# Mutational analysis of a minibinder against a Hyloidea fucolectin domain

The binder covered a target surface made of loops, short helical segments and strand residues, where exposed hydrophobic side chains lay beside polar and charged groups. The target was a fucolectin tachylectin-4 pentraxin-1 domain-containing protein from Hyloidea, and the binder was a 91-residue minibinder. None of the designs was made or assayed, and all structures and binding effects were computed.

Target sequence: MKKAEPDLSSIQEKCKNLALHGRATMSSIYKDSNWGFFGMAINGIDGNEDTNYYHGSCFHTHTELSPWWRVDLLESYRISRITITNRGDCCGSKINGAEILVGDSLANNGNNNARCGLVTSLPNGGTQTYDCGEMVGRYVNIVLKGKQQCLHLCEVQIFGD

Starting binder sequence: MLDSFKFSENVEASVRKLFEDFVVVIVEIDGKRWKFYVTDEGEVKGIFLIKGKEPSEEDIKIMEKVAKYVKKYIKEMKEKYKDDDSVFQKI

Folding the sequences together gives this model.
């Protein structure tokens, strides 16, 4: 009965990472023939911000045209901001040009939804927050449209209500 | 298709993703959190820190007990969805 949290419910809701309870998928999964290091989509929403891919903390597609990653938040939210954490052990410039999309549509794998942000420059291991204002969406996608590239990030955090 | 299992007041696990060869489990033990894989044979493979510190020997034994339960869950889900190729993702 004691040790109840203070009544900060409105602040707690705005600070909660909605992605932790979501369901992630991606265009392809880079697979090592050894079972230690799979670049699975869940690695981006497991709450582990470690930037070393070999620690199992990052998702990773194959090199392919317009690779994408998506989280289904299970219901539509008003999304205030999205924070991404880039791969730190190498290769961080490969995220440049990625679009962060928010919406309720799965048309074209969710890649036709409105843009919250564009990654213009993010160093190895860097973290950047994108202000989505009050965009409404159930789905958040990250996509490198028109690029023959692999897509990797180590954490995606989504805040809203 | 996320399912959670409470094993005690201090131990909870959830199945976060179903693949053809294994499932992804997130376990919380006394506020510490890890992600690991469970094979069809109930083996724990790959333990990755999410919150806290590296698992103790006791934490690993708890994960192995969770994996035995998850093995039964995998078998049940594979039978339930044997005609639905979308439930277990190929890696």
């Amino acid at each position: 009965m004691k040790k109840a949290e203070p009544d900060l419910s409105s602040i707690q809701e705005k600070c909660k990472n909605l992605a932790l309870h979501g369901r992630a998928t991606m265009s392809s999964i880079y697979k090592d023939s050894n079972w230690g290091f799979f670049g699975m989509a869940i690695n981006g929403i497991d709450g582990n911000e470690d930037t070393n891919y070999y620690h199992g903390s990052c998702f990773h597609t194959h090199t392919e045209l317009s690779p994408w990653w998506r989280v289904d938040l299970l219901e539509s939210y008003r999304i205030s901001r999205i924070t991404i954490t880039n791969r730190g052990d190498c290769c961080g410039s490969k995220i440049n040009g990625a679009e962060i999309l928010v919406g309720d549509s799965l048309a074209n794998n969710g890649n036709n939804n409105a843009r919250c942000g564009l990654v213009t420059s993010l160093p190895n291991g860097g973290t950047q927050t994108y202000d989505c204002g009050e965009m409404v969406g159930r789905y958040v996608n990250i996509v490198l449209k028109g690029k023959q590239q692999c897509l990797h990030l180590c954490e995606v955090q989504i805040f809203g209500d | 298709m996320l399912d959670s299992f409470k094993f005690s007041e201090n131990v909870e696990a959830s199945v976060r993703k179903l693949f053809e060869d294994f499932v992804v489990v997130i376990v919380e033990i006394d506020g510490k959190r890890w992600k690991f894989y469970v094979t069809d044979e109930g083996e724990v493979k790959g333990i990755f820190l999410i919150k806290g510190k590296e698992p103790s020997e006791e934490d690993i034994k708890i994960m192995e007990k969770v994996a035995k339960y998850v093995k039964k869950y995998i078998k049940e889900m594979k039978e339930k969805y044997k005609d639905d190729d979308s439930v277990f993702q190929k890696i």

Each variant was built on and compared with the parent sequence, meaning the best design at that point. All mutations were in the binder.

## 1. R16H/K45I

Binder R16, on strand 2, hydrogen-bonded to the backbone of target L20 and G22 and rested against I42; binder K45, on strand 5, contacted target W35. Predicted affinity went down with R16H/K45I, and the variant could not be placed reliably. Histidine probably lacked arginine's reach to the backbone, although the two mutations were not separated.

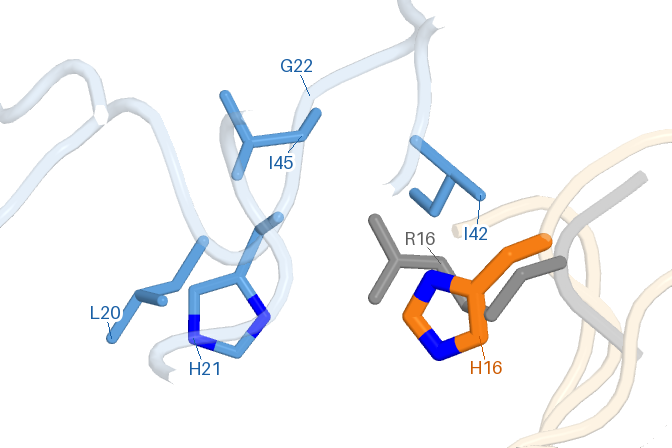
R16H, with the old side chain in gray, the new one in orange, and target L20, H21, G22, I42 and I45 in blue. Throughout, dashed lines are the polar contacts of just the one model drawn; some don't hold up in repeat predictions, and the text doesn't count them.

## 2. K35E

Binder K35, on strand 4, formed a salt bridge with target D46 and hydrogen bonds to N43 and the G56 backbone. The K35E substitution reduced predicted affinity for the target. No dependable binding mode emerged, plausibly because glutamate put a negative charge beside D46 and could not donate those hydrogen bonds.

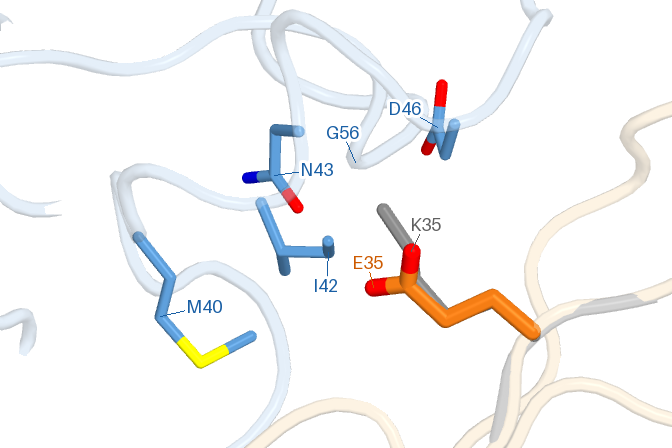
K35E overlaid on the parent's pose, with target M40, I42, N43, D46 and G56.

## 3. Y37W

Binder Y37, on strand 4, lay against target M40. The modelled interaction of the Y37W variant lost strength against the parent sequence, and its geometry was uncertain. The larger indole may have fitted poorly beside the methionine.

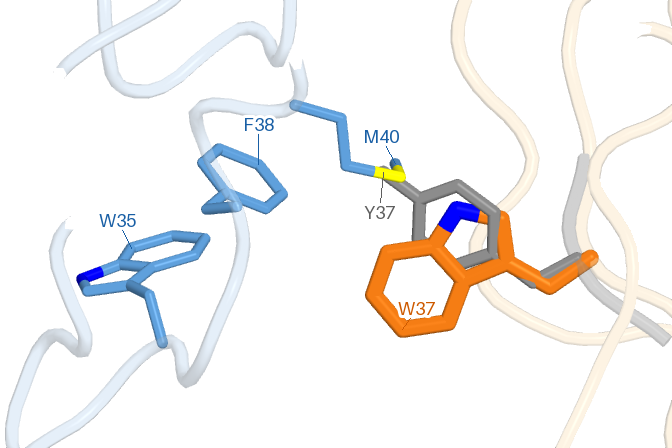
Y37W with target W35, F38 and M40.

## 4. Y37E

Y37E replaced the same M40-contacting ring with an acidic side chain. Computed affinity fell, and the model gave no trustworthy arrangement. Glutamate presumably offered too little nonpolar surface; together with Y37W, this suggested that both size and chemistry mattered here.

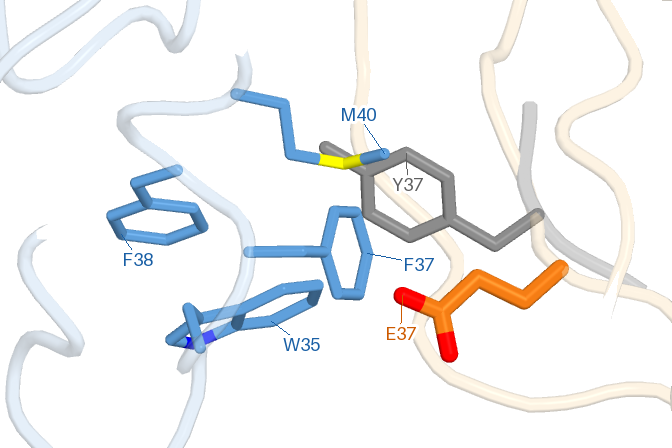
Y37E with target W35, F37, F38 and M40.

## 5. F19L/I26V

Binder F19, on strand 2, contacted target I29 and M40, while binder I26, on strand 3, only grazed target D46. The F19L/I26V substitutions lowered expected affinity and left the binder's placement unresolved. Both side chains became smaller, which may have loosened packing, but this variant could not apportion the loss.

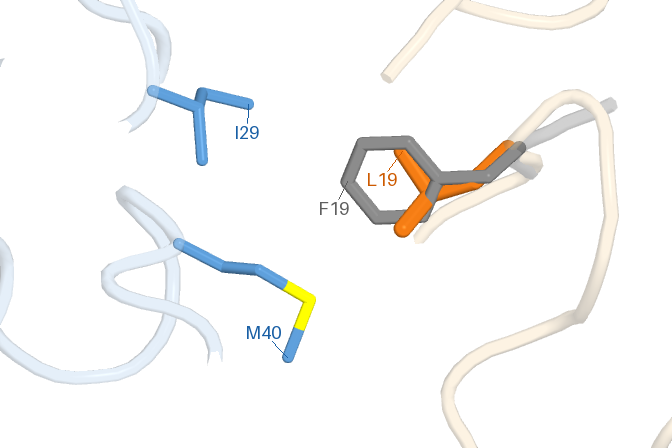
F19L overlaid on the parent's pose, with target I29 and M40.

## 6. I91Q

Binder I91, at the end of the C-terminal loop, leaned on target K31 and F38. The I91Q variant was predicted to interact more weakly than the parent sequence, and its contacts could not be assigned. A polar amide was probably a poorer partner for F38 than a branched hydrocarbon.

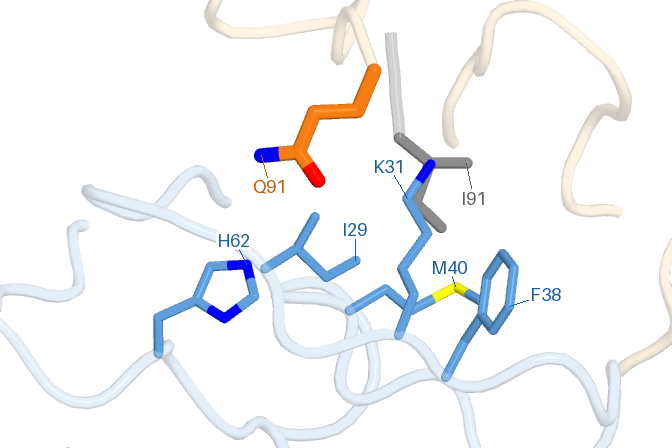
I91Q with target I29, K31, F38, M40 and H62.

## 7. F19K

F19K put lysine in place of the ring that covered target I29 and M40. Predicted affinity dropped, with no well-defined complex. The likely cost was holding a charge against two nonpolar side chains while losing the aromatic contact.

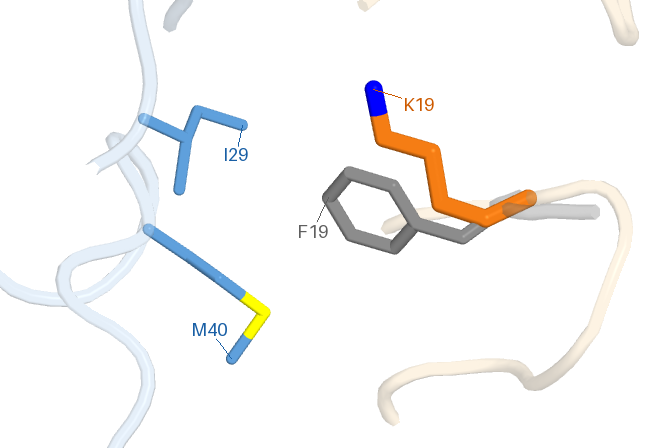
F19K overlaid on the parent's pose, with target I29 and M40.

## 8. I26V

I26V alone removed one carbon from a side chain in marginal contact with target D46. The substitution reduced computed affinity, and the binding mode became uncertain. So slight a contact did not explain the result. Because I26V was unfavorable by itself, the loss in variant 5 could not be assigned to F19L.

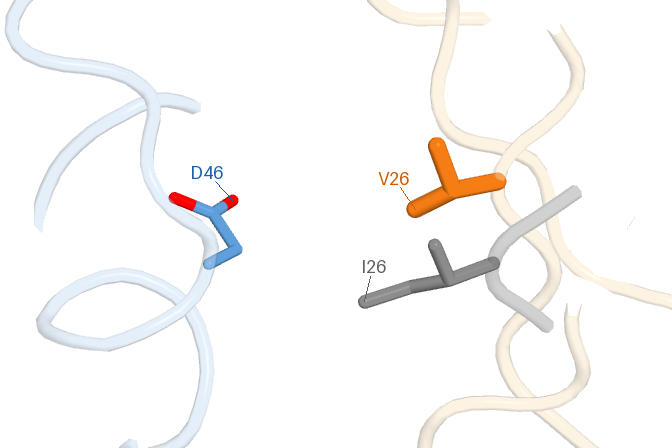
I26V with target D46.

## 9. K35T

K35T exchanged the lysine that engaged target N43, D46 and G56 for a short, neutral residue. The modelled interaction weakened relative to the parent sequence, still the starting design, and no reliable placement was found. With K35E, this suggested a need for lysine's length and positive charge. However, every variant so far had lost a defined pose, so the starting interface may also have been easily disturbed.

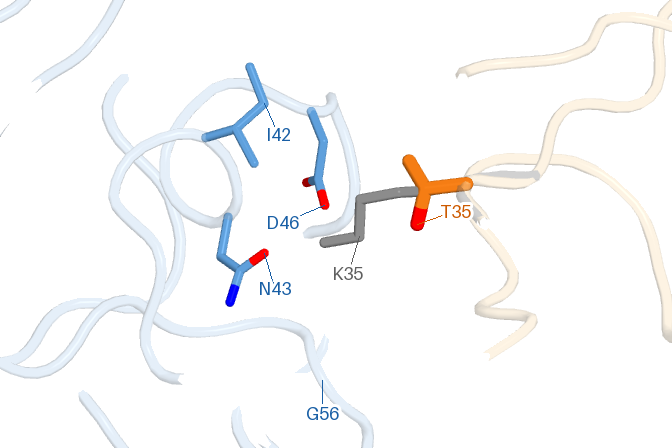
K35T overlaid on the parent's pose, with target I42, N43, D46 and G56.

## 10. A13V

Binder A13, on strand 2, had no persistent contact with the target. Predicted affinity rose sharply with A13V, and the variant became the parent sequence.

V13 made no stable contact either, but the interface changed elsewhere. Binder K17 gained a hydrogen bond to the target A24 backbone, and the binder D85 backbone gained one to target T25. Target R23 acquired a contact with binder V87 and lost one with binder L2. Valine favors β-strands, so it may have acted indirectly by stabilizing the binder's sheet.

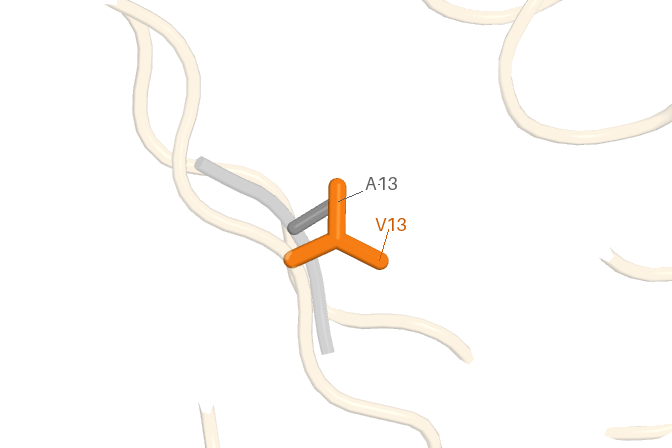
A13V, with no target residue near enough to be shown.

## 11. E41K

E41K reversed the charge of a binder loop residue that did not consistently touch the target. The substitution was about neutral with respect to predicted affinity and was not retained. K41 also formed no lasting contact, so the position was probably too remote for its charge to matter.

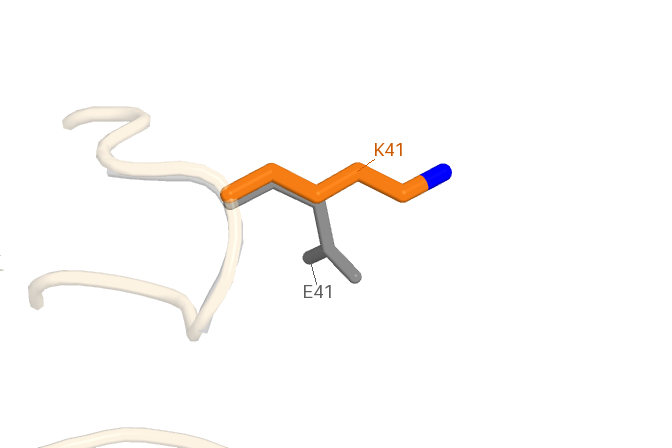
E41K, with no target residue within drawing range.

## 12. V24M

Binder V24, on strand 3, sat against target M40. The modelled interaction of the V24M variant was far weaker than that of the parent sequence, and its orientation was unresolved. Binder F19, F22 and Y37 also surrounded M40, probably leaving little room for a longer side chain.

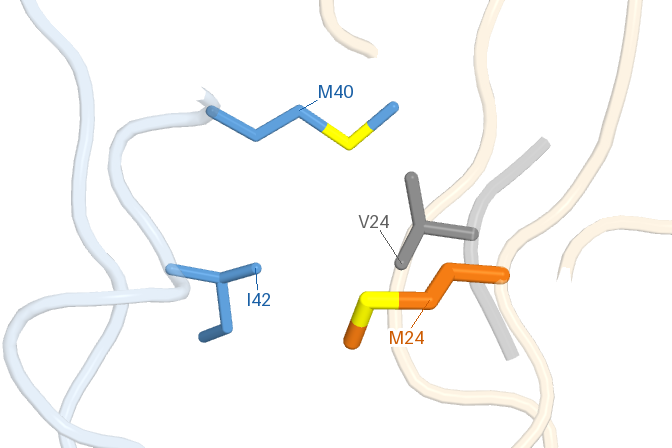
V24M with target M40 and I42.

## 13. K17A/K65E

Binder K17, on strand 2, hydrogen-bonded to the target A24 backbone, whereas binder K65, in helix 1, had no regular target partner. Computed affinity went up greatly with K17A/K65E, and both mutations joined A13V in the parent sequence.

A17 only brushed target I42. Binder Q89 now hydrogen-bonded to the target A24 backbone instead of T25. Target R23 gained a hydrogen bond with binder Y81 and regained its contact with binder L2, while the contacts of binder D85 with T25 and binder V87 with R23 disappeared. Removing the lysine may have let Q89 approach A24, and K65E may have altered the helix's electrostatics, but neither mutation was examined alone.

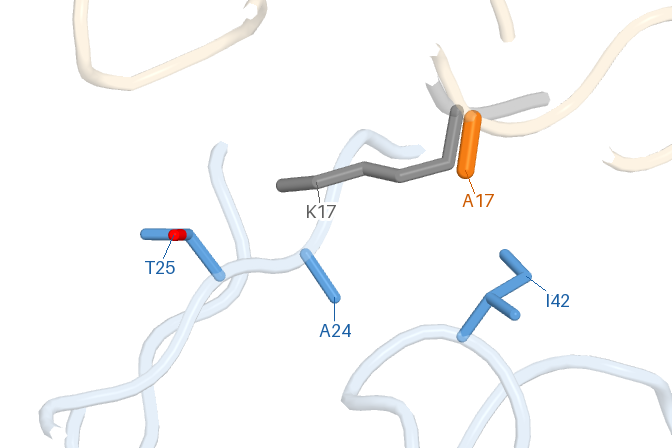
K17A with target A24, T25 and I42.

## 14. F19W/Y81W

Binder F19 covered target I29 and M40, and binder Y81, in helix 1, hydrogen-bonded to target R23. The F19W/Y81W substitutions greatly reduced predicted affinity and were discarded.

W19 kept both partners, while W81 lay against R23 without the hydrogen bond. Binder V87 also met R23, and binder I50 lost contact with target D46. Loss of the tyrosine hydroxyl, crowding at position 19, or both could have been responsible.

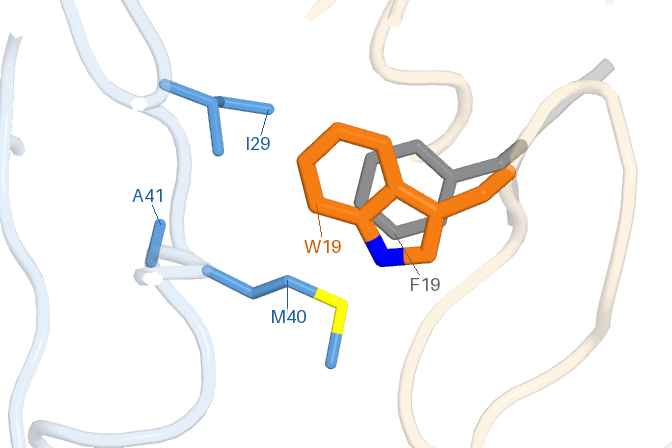
F19W with target I29, M40 and A41.

## 15. M1F

Binder M1, in the N-terminal loop, rested on target H21, and its backbone hydrogen-bonded to target R23 and to the H21 and G22 backbones. The M1F variant roughly kept the predicted interaction strength of the parent sequence and was not adopted.

F1 preserved these contacts except the H21 hydrogen bond. Binder V87 replaced L2 against target R23, and binder Q89 and I91 lost their packing with target T25 and I29, respectively. Position 1 probably tolerated the change because it bound largely through its main chain.

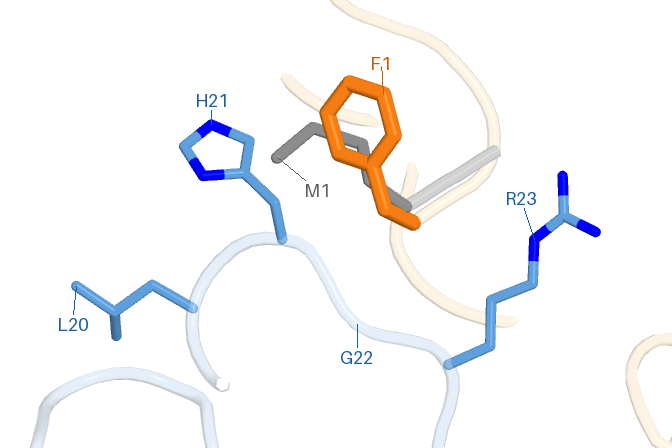
M1F with target L20, H21, G22 and R23.

## Final design and target preferences

The best design was A13V/K17A/K65E, which was predicted to bind far better than the starting design and had a confidently modelled interface.

Final binder sequence: MLDSFKFSENVEVSVRALFEDFVVVIVEIDGKRWKFYVTDEGEVKGIFLIKGKEPSEEDIKIMEEVAKYVKKYIKEMKEKYKDDDSVFQKI

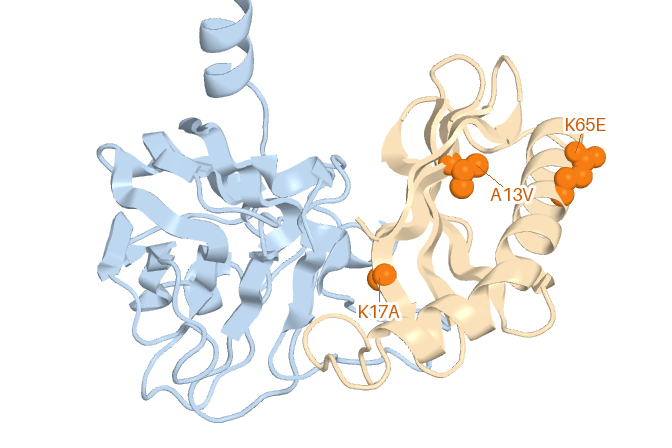
The final complex, with the target in pale blue, the binder in pale orange, and side chains that differ from the start as orange spheres.

The predictions favored a closely fitted hydrophobic cluster over target I29, F38 and M40, built from aromatic binder residues F19, F22 and Y37, compact V24 and aliphatic I91. Beside it, they favored long, positively charged hydrogen-bond donors: K35 for target N43, D46 and G56, and probably R16 for the target L20 and G22 backbone. Binder M1, L2, Y81 and Q89 engaged target H21 to T25, and binder F48 to I50 met target D46, N48, H55 and G56, although most of these binder positions were not varied.

Around these contacts, the predictions favored valine at binder position 13, isoleucine at 26, and alanine at 17 combined with glutamate at 65. They argued against replacing K35 with an acidic or short residue, introducing charged or amide side chains into the hydrophobic cluster, enlarging V24 or Y37, and placing tryptophan at both 19 and 81.